Side-chain replacements in a nanobody against a HicB-like antitoxin

The target, a HicB-like antitoxin domain-containing protein or one domain of it, has the sequence: MRFTAVITKEGKWYIAHCVELGVVSQGRTIEEAQANLKEAVELYIESFGREDLPESSCEVILYPFEVAI

The starting nanobody is: QVQLQESGGGLVQAGGSLTLSCAVSGLSLRGVGMGWFRQAPGKEREFVAAISAKDGSTYYTDSVKGRFTISRDNAKNTVFLQMNSLKPEDTAVYYCAALPGFIEGPYDRESFYSYWGQGTQVTVSS

The site combines a strand surface of the target (E10, W13, I15, H17 and G22 to Q26) with a helical face (N36 to S47) and the loop beyond it. The nanobody's CDR3 forms backbone hydrogen bonds with target V24 to Q26, while CDR1 lies against target Y44, S47 and F48. Numbering is sequential along each chain and follows no antibody scheme. All structures and binding outcomes here come from prediction, and none has been measured.

The first step changes P to K at position 100 in CDR3, and predicted binding is weaker. The proline rests against target V23 and Y44 and shares a backbone hydrogen bond with target V24. The lysine variant cannot be placed reliably, so a poor fit for its long, charged side chain is only an inference. The starting sequence remains the working design.

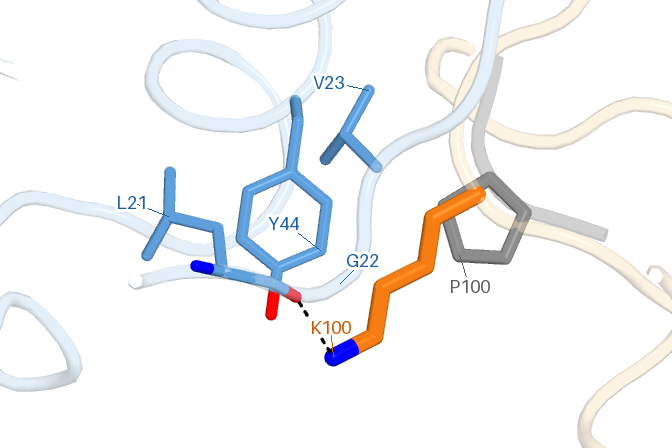
P to K at position 100, with the old side chain in gray, the new one in orange and target L21, G22, V23 and Y44 in blue. These views use one predicted model apiece and draw its polar contacts as dashes; the text goes by what most predictions agree on, which may be fewer bonds.

Changing L to G at position 99 is expected to hurt and is set aside. This CDR3 leucine covers target V24. The variant has no dependable pose, but glycine lacks a side chain with which to supply that nonpolar contact.

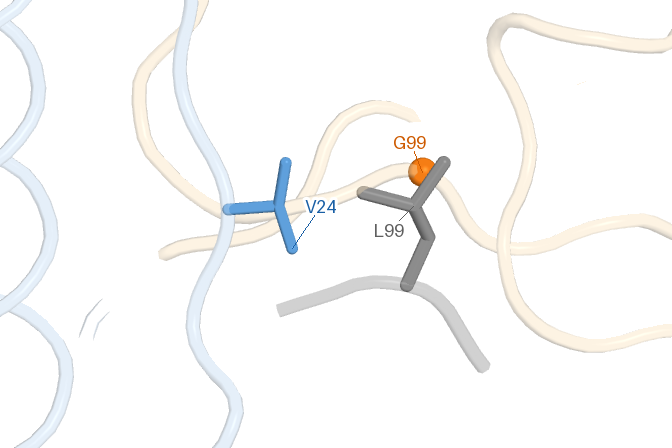
L to G at position 99, beside target V24.

With I to H at position 103, predicted affinity falls, so isoleucine stays. It lies along target V24, S25 and Q26, where a polar ring may fit less well, although the variant's placement is too uncertain to show this.

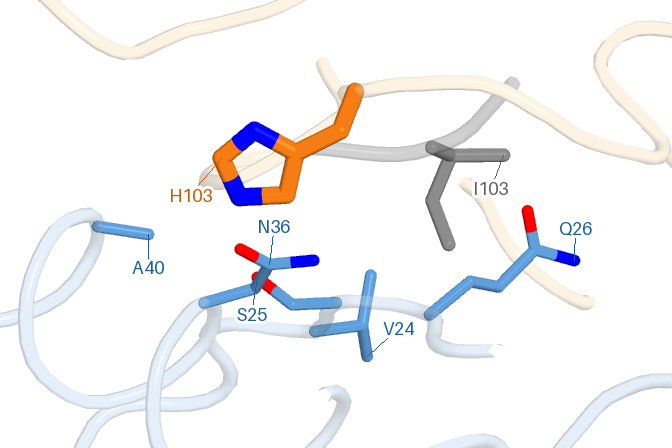
I to H at position 103, overlaid on the earlier pose near target V24, S25 and Q26.

Two CDR3 replacements together, F to W at position 102 and P to L at position 106, are predicted to improve binding. The phenylalanine contacts target E39, A40 and L43. Tryptophan meets target N36 instead, keeping the backbone bonds to target V24 and S25 but not Q26. Position 106 goes from grazing target Q26 to grazing target E10 and I15, and CDR1 gains contact with the helix. This step cannot divide the credit, and both replacements enter the working design.

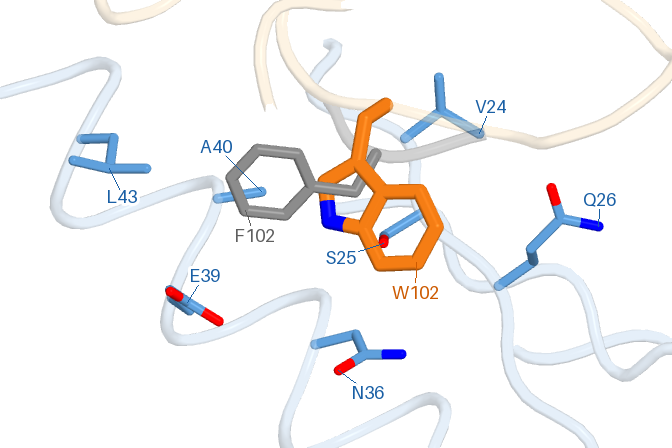
F to W at position 102, among target V24 to Q26, N36, E39, A40 and L43.

Pairing G to R at position 26 with P to L at position 100 weakens predicted binding, and neither is kept. In CDR1, glycine only brushes target F48, and arginine adds just a marginal approach to target D52. Leucine retains the proline's contacts and adds target G22, but CDR1 loses contacts with target Y44 and S47. That loss may be the cost, whichever replacement causes it.

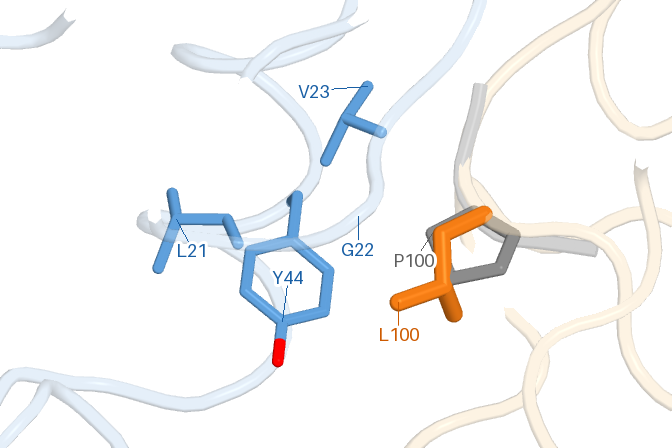
P to L at position 100, with target L21, G22, V23 and Y44.

The replacement of L to F at position 27 is predicted to impair binding and is dropped. This CDR1 leucine sits against target Y44, S47 and F48. A rigid ring may be too bulky there, though no trustworthy pose is available to confirm it.

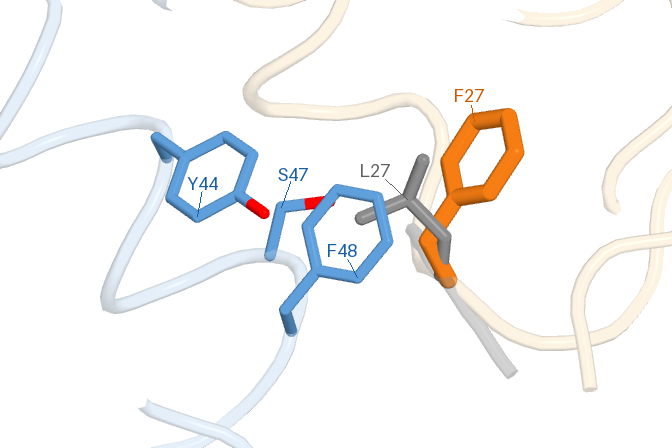
L to F at position 27, facing target Y44, S47 and F48.

Next comes I to L at position 103, and predicted affinity rises. Both isomers touch target V24, S25 and Q26, so the contacts do not explain the gain. Moving the branch point away from the backbone may ease the fit against the strand. L103 joins the working design.

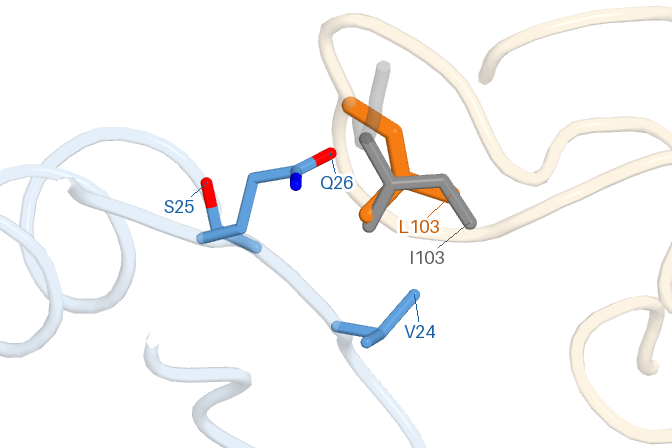
I to L at position 103, along target V24, S25 and Q26.

Changing R to W at position 109 makes predicted binding much weaker, and arginine is retained. Its salt bridge from CDR3 to target E10 gives way to a glancing contact, probably leaving the carboxylate without a charge partner. A salt bridge between K54 in CDR2 and target E39 also disappears.

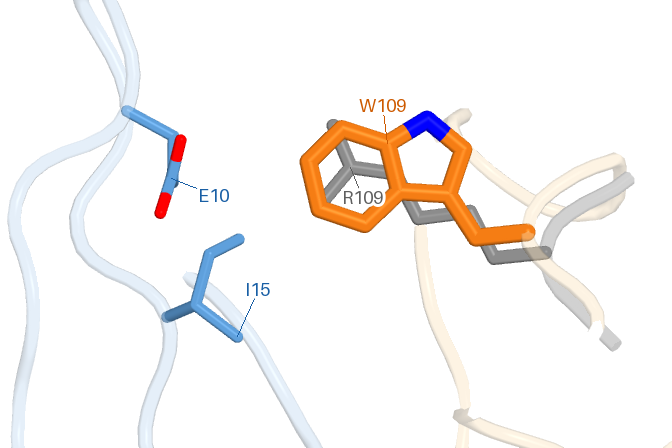
R to W at position 109, near target E10 and I15.

A step from F to Y at position 112 is expected to hurt badly and is not adopted. Either ring rests on target H17 and V24, so local contacts leave the result unexplained, though the bridge from binder K54 is again lost. One possibility is that the added hydroxyl is partly buried without a hydrogen-bond partner.

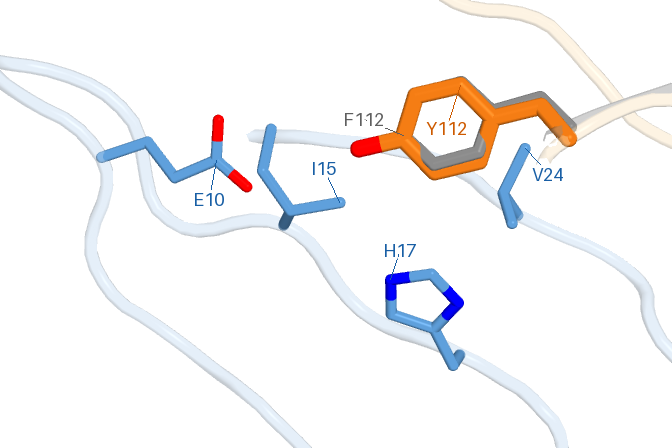
F to Y at position 112, with target E10, I15, H17 and V24.

Combining L to F at position 106 with Y to F at position 115 leaves predicted binding about the same. Leucine touches target I15, while F106 also reaches target W13 and Q26. Position 115 trades its hydrogen bond to target Y44 for packing, and binder W102 loses target N36, so gains and losses may cancel. The binder's K54 bridge vanishes here too, suggesting that its loss alone does not explain the preceding two results. The working design is unchanged.

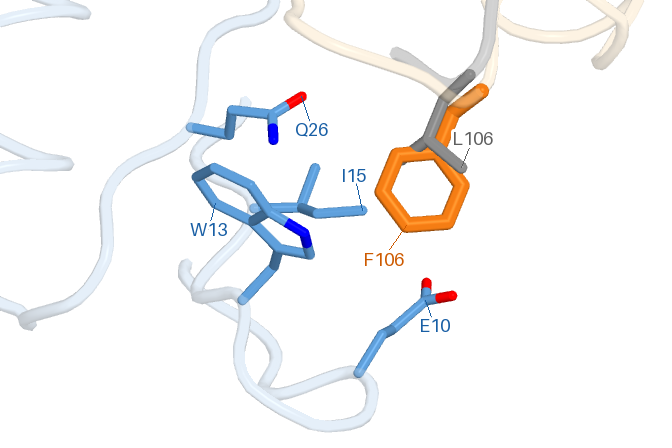
L to F at position 106, among target E10, W13, I15 and Q26.

Reverting L to P at position 106 lowers predicted affinity. Packing against target I15 is exchanged for a faint touch on target Q26, and new contacts from binder V2 and W102 do not compensate. This isolates one half of the earlier pair and shows that leucine, which stays, contributes in the present background.

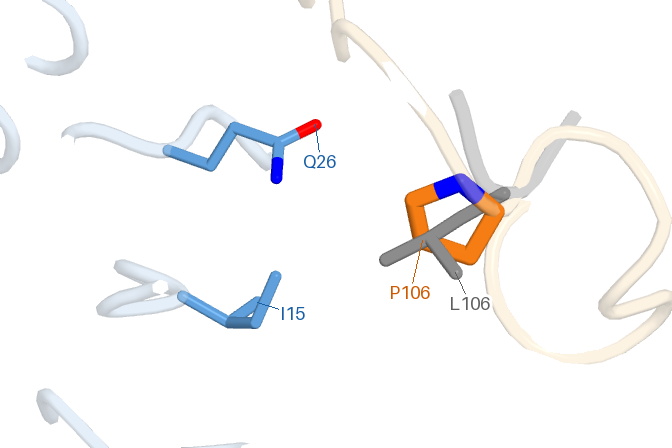
L to P at position 106, beside target I15 and Q26.

In CDR1, G to V at position 31 is predicted to impair binding severely and is discarded. Glycine scarcely meets the helix, whereas valine presses on target L43 and S47. However, binder L27 and S28 lose their hold on target S47, including a backbone hydrogen bond. The added bulk seems to displace the neighbouring loop.

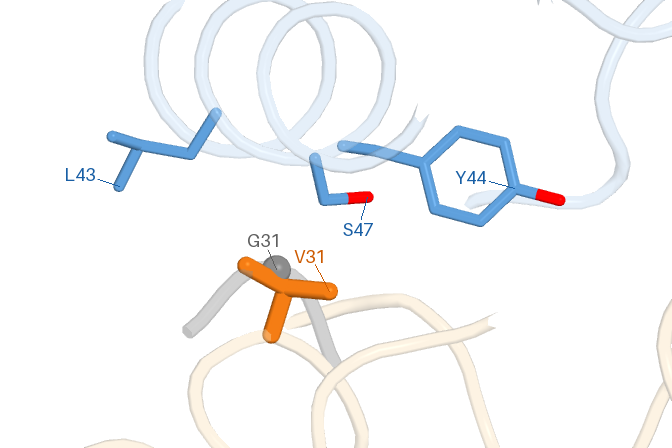
G to V at position 31, against target L43, Y44 and S47.

When P to R at position 100 accompanies W to F at position 102, predicted affinity falls sharply. Arginine adds contact with target G22 and a hydrogen bond to the backbone of target L21. Phenylalanine gains target L43 but loses the bond to target S25. CDR1 gives up the same contacts as in the L100 variant, which hints at position 100 without isolating it. Neither replacement is carried forward.

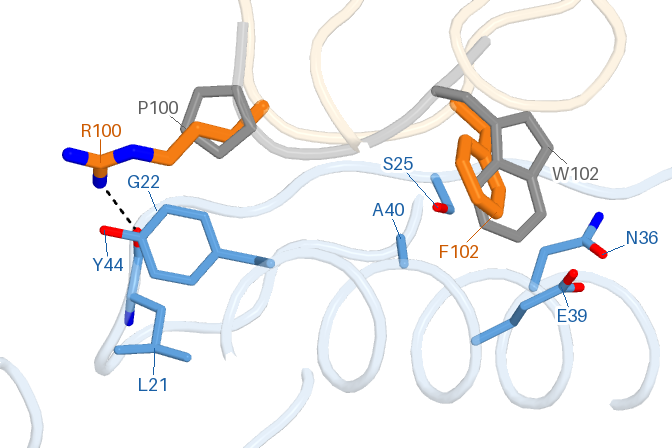
P to R at position 100 and W to F at position 102, with target L21, G22, S25, N36, E39, A40 and Y44.

The single replacement P to F at position 100 gives much weaker predicted binding, so proline remains. No reliable arrangement emerges, and the space that proline fills beside target V23 and Y44 may not accept an aromatic ring.

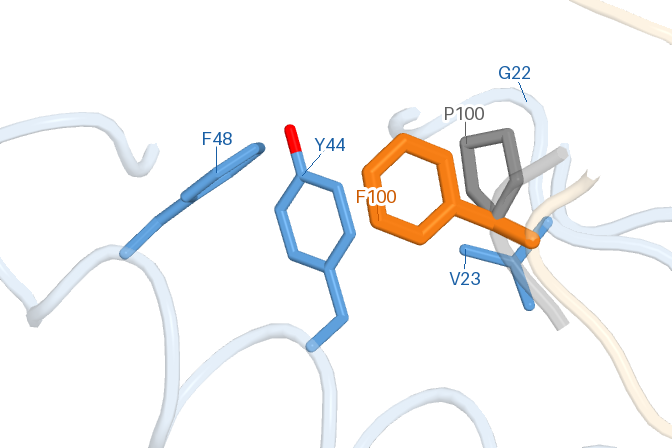
P to F at position 100, near target G22, V23, Y44 and F48.

Together, G to I at position 26 and L to P at position 27 are expected to hurt greatly, and both are left behind. They remove a flexible glycine near target F48 and a leucine that contacts target S47 and F48. Either could distort CDR1, but the variant's pose is too uncertain to tell.

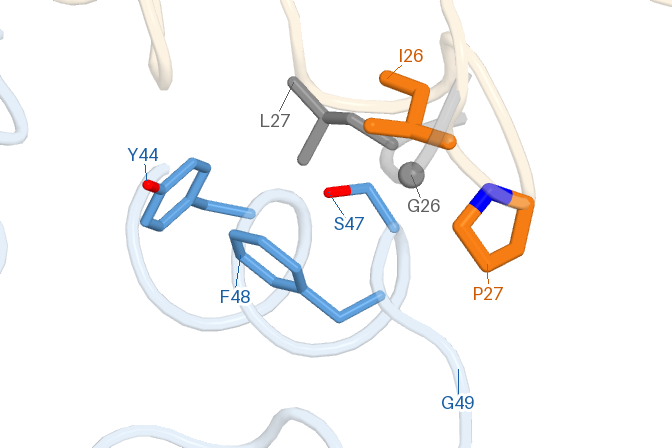
G to I at position 26 and L to P at position 27, overlaid on the earlier pose by target Y44, S47, F48 and G49.

With E to F at position 104, predicted binding is stronger. This CDR3 position keeps its contact with target W13 and its backbone bond to target Q26, and now also packs against that glutamine. Binder Y115 gains packing on target Y44. An aromatic ring plausibly suits the neighbouring tryptophan better than a carboxylate does, and F104 enters the working design.

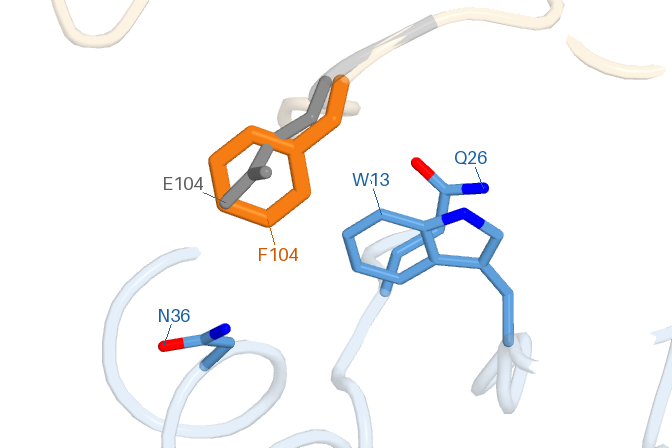
E to F at position 104, with target W13, Q26 and N36.

Tried again in this background, P to K at position 100 lowers predicted affinity steeply and is rejected. Lysine keeps the proline's contacts, touches target G22 and bonds to the backbone of target L21. Yet binder L27 loses target S47, and binder Y115 loses target Y44. As with leucine and arginine, local gains appear to come at the expense of the surrounding interface.

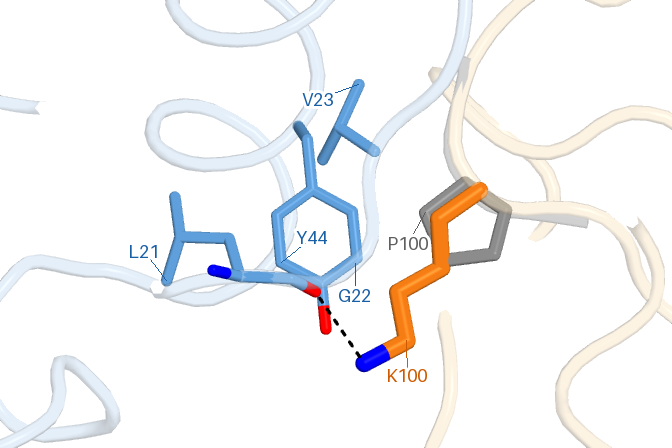
P to K at position 100, beside target L21, G22, V23 and Y44.

The best design overall carries W102, L103, F104 and L106. Its predicted binding is much stronger than that of the start, and its interface is modelled with moderate confidence. Its sequence is: QVQLQESGGGLVQAGGSLTLSCAVSGLSLRGVGMGWFRQAPGKEREFVAAISAKDGSTYYTDSVKGRFTISRDNAKNTVFLQMNSLKPEDTAVYYCAALPGWLFGLYDRESFYSYWGQGTQVTVSS

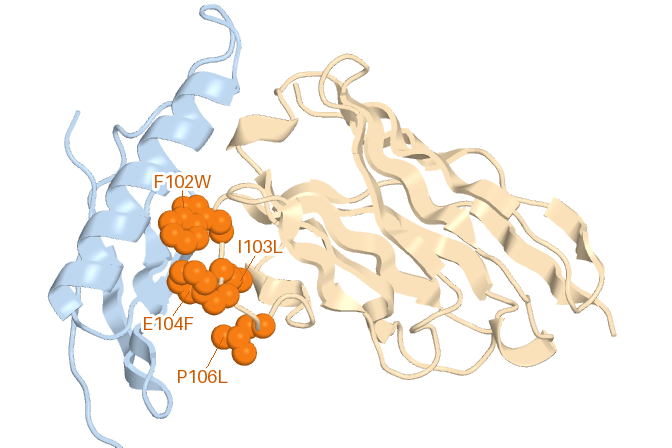
The final complex, with the target in pale blue, the nanobody in pale orange and the side chains that differ from the start as orange spheres.

Against this target, the predictions favor a CDR3 that bonds through its backbone to target V24 to Q26 and surrounds that strand with well-fitted nonpolar side chains. These are leucine at 103 along the strand, phenylalanine at 104 beside target W13, and leucine, or perhaps phenylalanine, at 106 over target I15. Tryptophan at 102 faces the helix, although its own contribution is never isolated. The predictions also favor keeping binder L99 and F112 on target V24, the positive charge of R109 opposite target E10, and L27 at the helix end.

They disfavor larger residues in place of binder P100 or G31, a ring at 27, polar groups at 103 or 112, and removal of the side chain at 99. A new local contact appears to be worth little when it loosens CDR1 from target S47.